A nanobody against a cupin type-1 domain-containing protein from Paracoccus

A tryptophan on a helix is the most distinctive residue of this site on a cupin type-1 domain-containing protein from Paracoccus. It shares the surface with two loops, one offering backbone groups for hydrogen bonding, the other a valine, a leucine and an arginine. The binder is a nanobody of 113 residues. All structures and binding effects described here are computed, not measured.

Target sequence: MSAPLLYSNVTPMRGEAAAQWFITTFAVNGWSGAWRGPIDEAPHYHLNSHKVLGIFEGEADLQFGGPGGQVLRVRAGDVVVIAAGLAHAMIAASDPFEAIGATPGGLRPDLHYGGGAPAPAPLRPRADPVLGPGRGFVA

Starting nanobody: QVQLQESGGGLVQPGGSLRLSCAASGTIDRFDYAGWYRQAPGKERELVASINSNGIANYAESVEGRFTISRDNVKNTLYLQMNSLKPEDTAMYYCRDVATNSWGQGTQVTVSS

Structure prediction before any mutation:
């Protein structure tokens, strides 16, 4: 089970401007199919795809690896990259809290509940969603 | 070993200009996603400008139109051109390379009449 990759405070934009910045930034690095949606409060994971989240409003505590796992505080301007198979849950959030999600190749992530599982063959990204080729998630 | 070194700060009157430089060395052989942050006494460090992996910049509203971030990966240097400076721009300014999460030691900018 791996830890998430966090890029804290990487854009000064907020609100809709930040959302568009994340959409564009992720897409030029091959992470597309962007959506806005809630982060499930129950521990869940995806087997078919990795996921990136760009926080554009508010803040939240995200727990990784199931109950008792690492908790990270995320806030507007932050990006988190979640590997396939890594369980995550939003255990607290501000009102409002909003994020952009995207995946390599724009895959629609499958949904599994529980503490995580090894992902058998997720789509391999060509680039890190923030840093580009040869860095970060794909170093 | 110093990996990021800021320079170009100083004392300037309102309306003046300064150009900050951040020289990278060691494991930082280029800037892929980088930014300039500032911290005034008693305040949290804030991001004022960043430049992404594709060379596109974005700015905090408080500096938009006055500050310009740029990079020169031949010289391995990040820049911040600061024009029309105001007293509220007074702060310690830091560069950051996001790929390595490396920070410089900072350079002081003081804007006073």
């Amino acid at each position: 089970m791996s830890a998430p990759l966090l890029y804290s405070n990487v854009t000064p934009m907020r609100g809709e401007a930040a959302a568009q910045w994340f959409i564009t930034t992720f897409a030029v690095n091959g992470w597309s199919g962007a959506w806005r949606g809630p982060i499930d409060e129950a521990p869940h994971y995806h087997l078919n795809s990795h996921k990136v989240l760009g926080i554009f409003e508010g803040e939240a505590d995200l727990q990784f690896g199931g109950p008792g796992g690492q908790v990270l505080r995320v806030r507007a301007g932050d990006v988190v990259v979640i590997a396939a198979g890594l369980a995550h849950a939003m255990i607290a959030a501000s009102d409002p809290f909003e994020a952009i999600g995207a995946t390599p190749g724009g895959l629609r992530p499958d949904l599994h509940y529980g503490g995580g599982a090894p992902a058998p063959a997720p789509l391999r990204p060509r680039a890190d969603p923030v840093l580009g080729p040869g860095r970060g998630f794909v170093a | 070993q110093v990996q990021l070194q800021e320079s170009g700060g100083g004392l300037v009157q309102p309306g003046g200009s300064l150009r900050l430089s951040c020289a990278a060395s060691g494991t930082i052989d280029r800037f892929d996603y980088a930014g300039w942050y500032r911290q005034a006494p008693g305040k949290e460090r804030e991001l004022v400008a960043s430049i992404n992996s594709n060379g596109i910049a974005n700015y905090a509203e408080s500096v938009e139109g006055r500050f310009t971030i740029s990079r020169d990966n031949v010289k391995n240097t990040l820049y911040l051109q600061m024009n029309s400076l105001k007293p509220e721009d007074t702060a310690m300014y830091y560069c950051r390379d996001v790929a390595t999460n490396s920070w410089g030691q900072g350079t002081q900018v003081t804007v006073s009449s």

Numbering is sequential along each chain and follows no antibody scheme. In the starting model, Y33 of the binder's CDR1 hydrogen-bonds to the target's tryptophan, W21, and to the backbone of target V10. The binder's CDR2 gathers N52, I56 and N58 around the same tryptophan. Binder R96, Y37 and S50 bond to the target backbone at S8, N9 and V10 respectively, while binder D29 and D32 form salt bridges with target R135. Each variant carries one or more swaps in the binder and is compared with the reference, the best design up to that point.

The predicted effect of R30→H + Y33→W + I56→V + R96→K on binding is strongly detrimental. The variant cannot be placed reliably on the target, so its contacts are unknown. In the reference, binder R30 lies near target R135, I56 rests on target W21, and Y33 and the CDR3 residue R96 both bond to the target backbone. Tryptophan lacks tyrosine's hydroxyl and lysine lacks arginine's broad hydrogen-bonding head, so either swap could disturb those bonds, but no single one can be blamed.

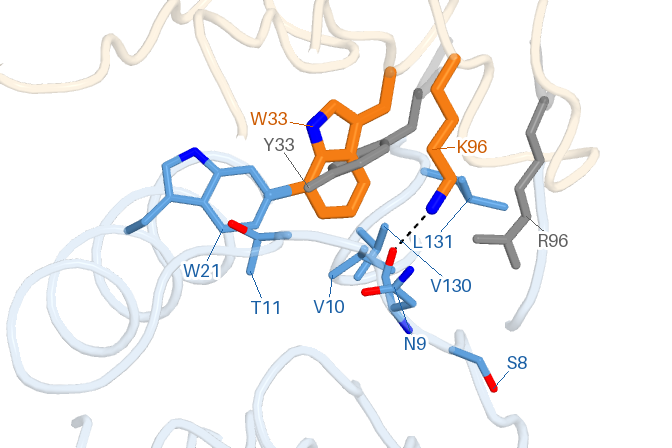
Binder swaps Y33→W and R96→K near target S8, V10 and W21, with old side chains in gray, new ones in orange and target residues in blue. Here and below, any dashes link polar atoms that lie close in one sampled model; the discussion ignores those that don't recur across predictions.

According to the prediction, the Y33→I + S53→T variant binds the target worse than the reference. Binder I33 lies against target V130 and L131 but cannot supply the tyrosine's hydrogen bonds to V10 and W21. In CDR2, the bond from S53 to the backbone of target V130 gives way to a faint contact between T53 and target L131. Binder N58 also loses its bond to target T11 and its packing against W21. Nonpolar contact seems a poor exchange for this polar network.

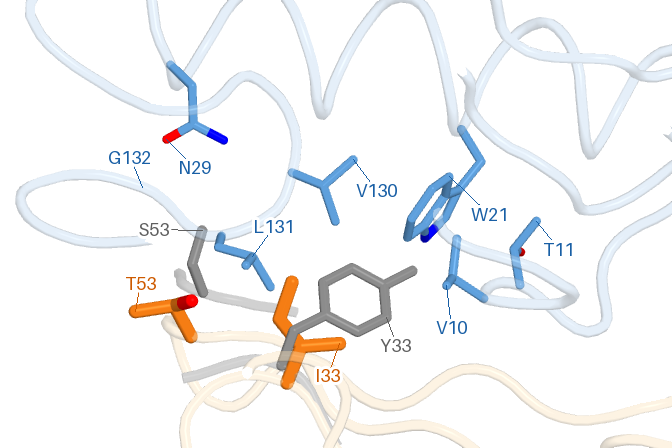
Binder swaps Y33→I and S53→T with target V10, W21, V130 and L131.

Relative to the reference, R30→Y + R96→Q is expected to bind far worse. No dependable binding arrangement emerges. Tyrosine at binder position 30 removes a positive charge near target R135, which in principle should relieve repulsion. Glutamine at 96, however, is shorter than arginine and uncharged, and may fail to hold the backbone of target S8.

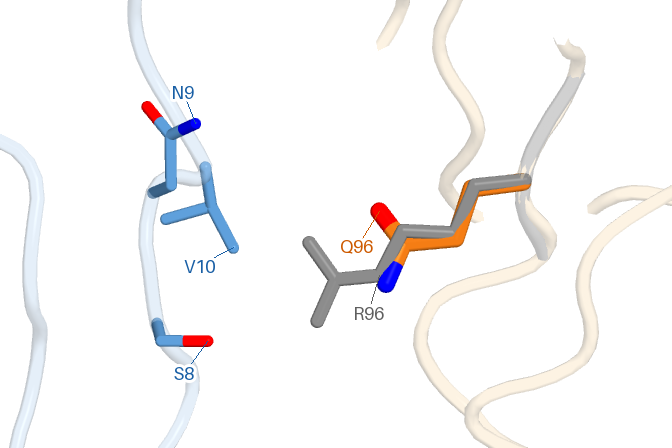
Binder swap R96→Q beside target S8, N9 and V10, with the variant laid onto the reference's pose.

The modelled grip of the R30→Y + I56→F variant on the target loosens. Binder Y30 only grazes target R135, and F56 makes no lasting contact where isoleucine leaned on target W21. Neither new ring finds a useful partner. Because this variant carries R30→Y and still has a defined pose, R96→Q becomes the likelier cause of the previous variant's larger loss.

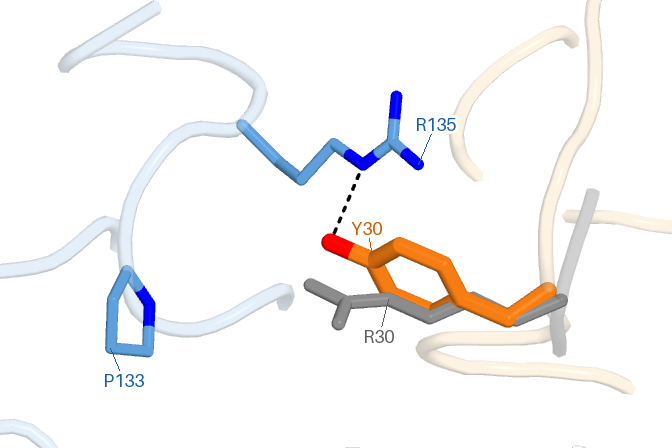
Binder swap R30→Y near target P133 and R135.

The change I56→E + N58→Q gives the binder a tighter predicted hold on the target. Binder Q58 keeps asparagine's hydrogen bond to target T11 and adds one to W21, while its packing shifts from target M13 toward T11. Binder E56 gives up the isoleucine's contact with W21, and A99 in CDR3 no longer rests on target L131. Glutamine's extra reach is a plausible source of the gain, though the swaps are not tested apart. Both are carried forward in the new reference.

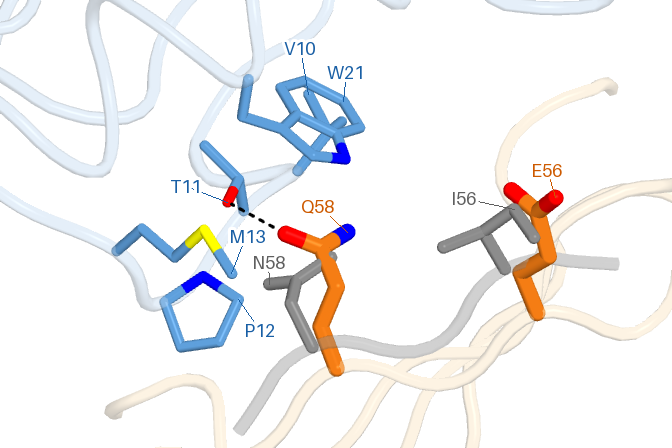
Binder swaps N58→Q and I56→E with target T11, P12, M13 and W21.

With D32→V + S53→T + A57→P + Q58→S, computed binding improves. Binder V32 trades the salt bridge to target R135 for packing against that arginine and L131, a reminder that much of an arginine side chain is hydrocarbon. Binder T53 bonds to target N29 and settles against L131, which the serine only brushes in the reference. Binder P57 comes lightly against target W21, where alanine has no stable contact. The small S58 loses glutamine's bond to W21 but keeps the one to target T11, and lies against M13 and W21.

Elsewhere, binder S50 gains a bond to the backbone of target V10, and binder N52 both meets target W21 and bonds to T25, while binder Y33 and Y37 lose some packing. CDR2 appears to sit more closely against the target's helical residues, but the credit belongs to the swaps as a group. This variant becomes the reference.

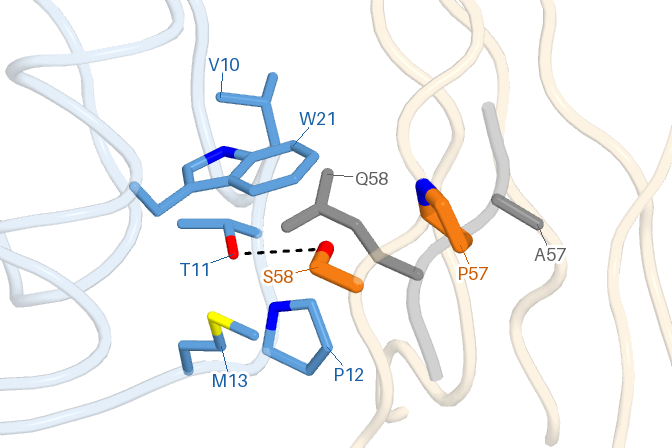
Binder swaps Q58→S and A57→P with target T11, M13 and W21.

The effect of V32→T on predicted binding is detrimental. Valine at this CDR1 position fits against target L131 and R135, whereas threonine scarcely reaches either, and renewed packing of binder Y33 on target W21 does not compensate. The two side chains have nearly the same shape, with a hydroxyl in place of a methyl, so the result suggests that this patch prefers the nonpolar group.

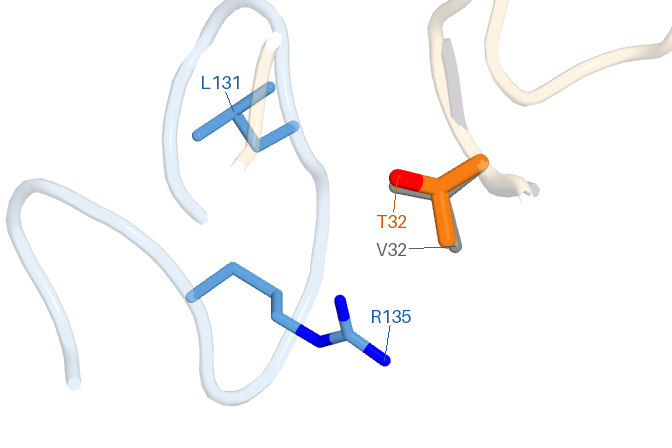
Binder swap V32→T beside target L131 and R135.

The prediction has the P57→F variant binding worse than the reference. Like proline, phenylalanine makes only glancing contact with target W21. Binder S58 picks up packing on target P12, but the framework residue A60 loses it, and binder R96 loses a bond to the backbone of target N9. Direct contacts at position 57 do not explain the result; proline may help by restricting the shape of the CDR2 backbone.

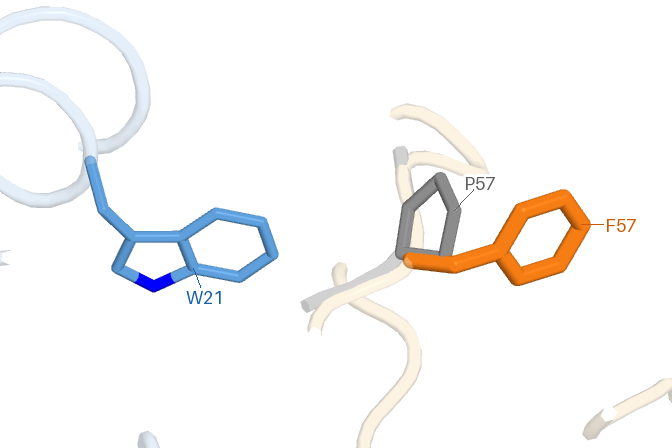
Binder swap P57→F next to target W21.

Compared with the reference, R30→V + S50→K + S58→F + Y59→F is predicted to bind far worse. The model finds no trustworthy pose. In the reference, binder R30 sits near target R135 and Y59 skims target P12 and M13, while the serines at 50 and 58 bond to the target's V10 backbone and to T11. Lysine and phenylalanine are much larger than serine and may crowd this loop, although the four swaps cannot be separated.

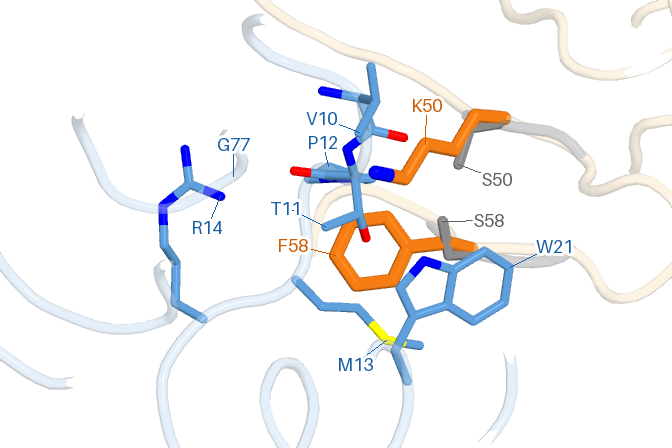
Binder swaps S58→F and S50→K near target V10, T11, M13 and W21, with the variant laid onto the reference's pose.

The computed grip of the S50→V variant neither tightens nor loosens appreciably. Valine gives up the serine's bond to the backbone of target V10 and touches V10 and P12 only lightly. Binder N52 loses its contacts with target W21 and T25, and T53 its bond to target N29. In return, binder Y33 gains packing on target W21 and L131, and Y37 on target N9. Gains and losses seem roughly to cancel, and the reference keeps S50.

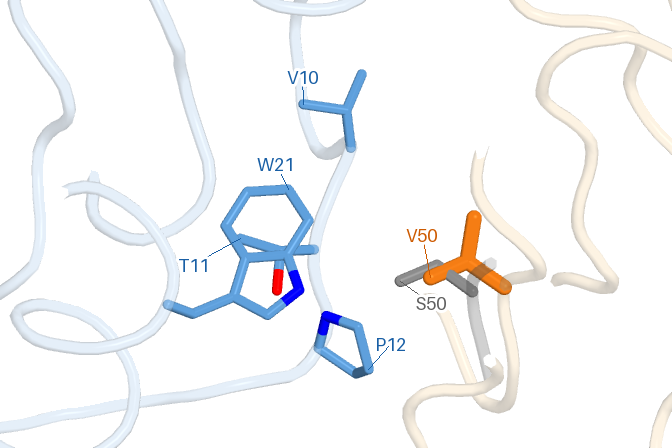
Binder swap S50→V with target V10, T11, P12 and W21.

The change S58→D + R96→K leaves the predicted hold on the target much looser. There is no reliable complex in which to read new contacts. Aspartate brings a charge to a spot where binder S58 bonds to target T11 between the largely nonpolar M13 and W21. Lysine may be unable to span the backbone of target S8 and N9 as arginine does in the reference. Either swap, or both, could be responsible.

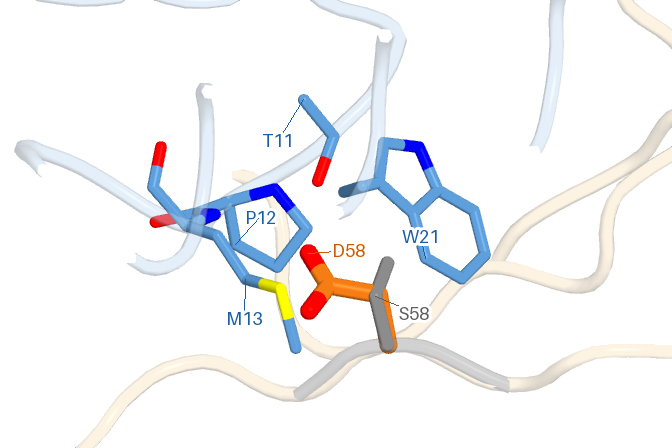
Binder swap S58→D among target T11, P12, M13 and W21, with the variant laid onto the reference's pose.

With S58→I alone, modelled binding weakens sharply. Isoleucine lies against target P12, M13 and W21, but its side chain cannot hydrogen-bond to T11. Binder S50 loses its bond to target V10 and N52 its contacts with target W21 and T25, while new contacts from binder Y33, Y37 and R96 fail to compensate. Since S50→V sheds those same S50 and N52 contacts at no clear cost, the missing T11 bond or the branched bulk at position 58 is the likelier cause.

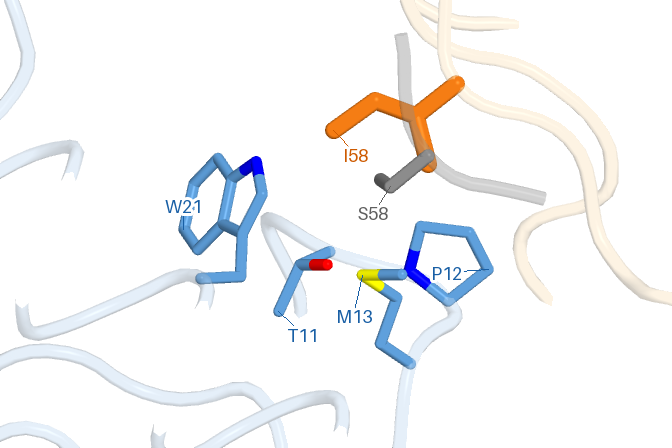
Binder swap S58→I among target T11, P12, M13 and W21.

The computed effect of V32→A + Y33→W + T53→S + Y59→R on binding is detrimental. Binder A32 still meets target R135 but no longer packs against L131. Binder W33 keeps the bond to the target's V10 backbone and reaches T25, yet loses the bond to W21. Binder S53 retains threonine's contacts and adds a bond to the backbone of target V130. Binder R59 remains as marginal as the tyrosine, and A60 slips off target P12. The losses at 32 and 33 are plausible causes, though neither is isolated.

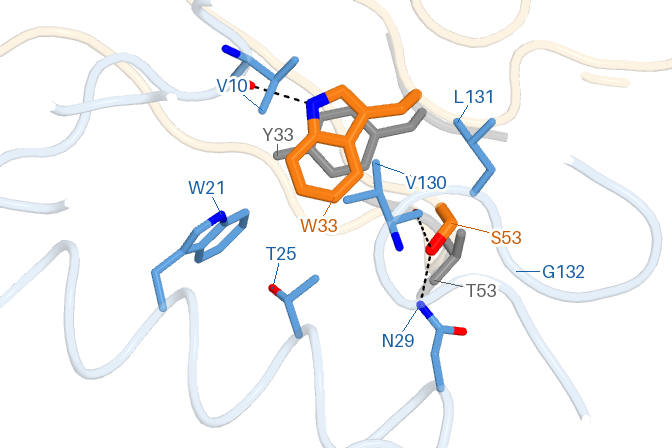
Binder swaps Y33→W and T53→S with target V10, W21, T25, N29 and V130.

According to the prediction, the N54→A variant binds the target better than the reference. Both side chains rest on target V28, and the only new contact is packing of binder Y33 against target W21. The contacts explain little here, but a methyl group may suit the nonpolar valine better than an amide, which must shed water without gaining a hydrogen bond to the target. The swap is kept in the new reference.

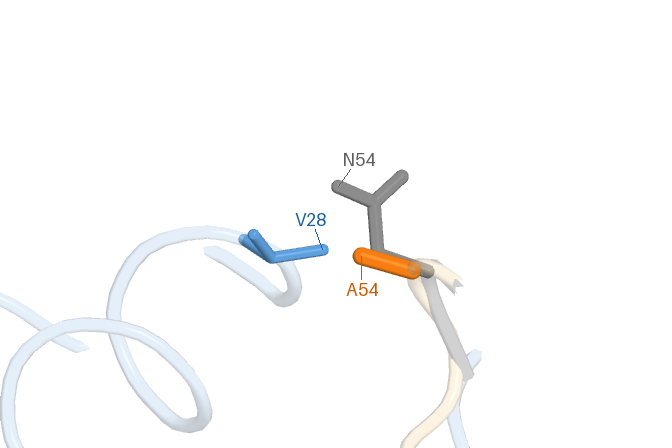
Binder swap N54→A beside target V28.

Relative to this reference, Y33→H + S58→V is expected to bind worse. Binder H33 keeps the bond to the target's V10 backbone and still lies against W21 and V130, but loses the bond to W21 and the packing on V10. Binder V58 meets target P12 and M13, with no bond to T11 or packing on W21. Binder S50 and N52 lose the same contacts as with isoleucine at 58, which suggests a shared problem with branched nonpolar side chains there, though histidine may also contribute.

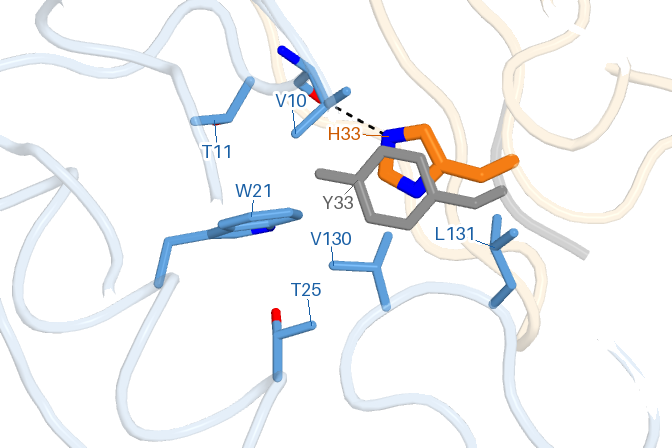
Binder swap Y33→H with target V10, W21 and V130.

The best design overall is the N54→A variant, which differs from the start by D32→V + S53→T + N54→A + I56→E + A57→P + N58→S. It is predicted to bind far better than the starting nanobody, and its interface is modelled with confidence.

Final nanobody: QVQLQESGGGLVQPGGSLRLSCAASGTIDRFVYAGWYRQAPGKERELVASINTAGEPSYAESVEGRFTISRDNVKNTLYLQMNSLKPEDTAMYYCRDVATNSWGQGTQVTVSS

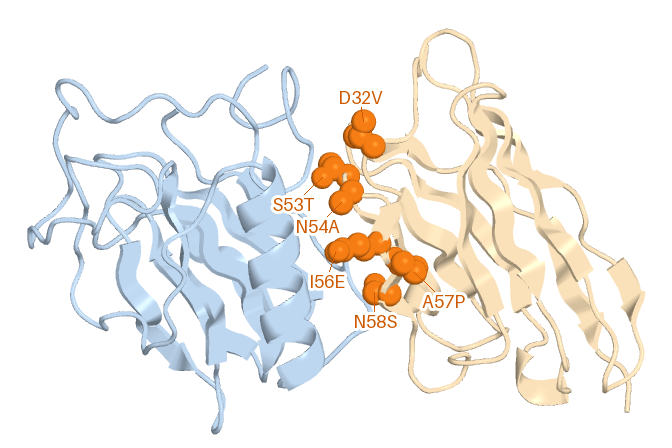
The whole final complex, with the target in pale blue, the binder in pale orange and side chains that differ from the start as orange spheres.

The predictions favor a binder that hydrogen-bonds along the target loop from S8 to T11 while surrounding W21. Tyrosine at binder position 33 does both, supported by R96 and Y37 on the target backbone and by packing from binder L47 and V98. Position 58 is best served by an uncharged polar side chain, such as serine, that can bond to target T11. Toward the helical residues, the favored design uses N52 and T53 to bond to target T25 and N29, alanine at 54 against V28, and proline at 57; its E56 also comes to rest on W21. At the other loop, it sets valine at 32 against target L131 and R135, while binder D29 keeps its salt bridge. Position 50 accepts serine or valine.

Single swaps argue against threonine at binder position 32, phenylalanine at 57 and, most strongly, isoleucine at 58. Every variant that replaces Y33 is predicted to bind worse, and every one that replaces R96 loses a reliable pose. Neither is changed alone, but the predictions favor keeping both, even over close relatives such as tryptophan and lysine.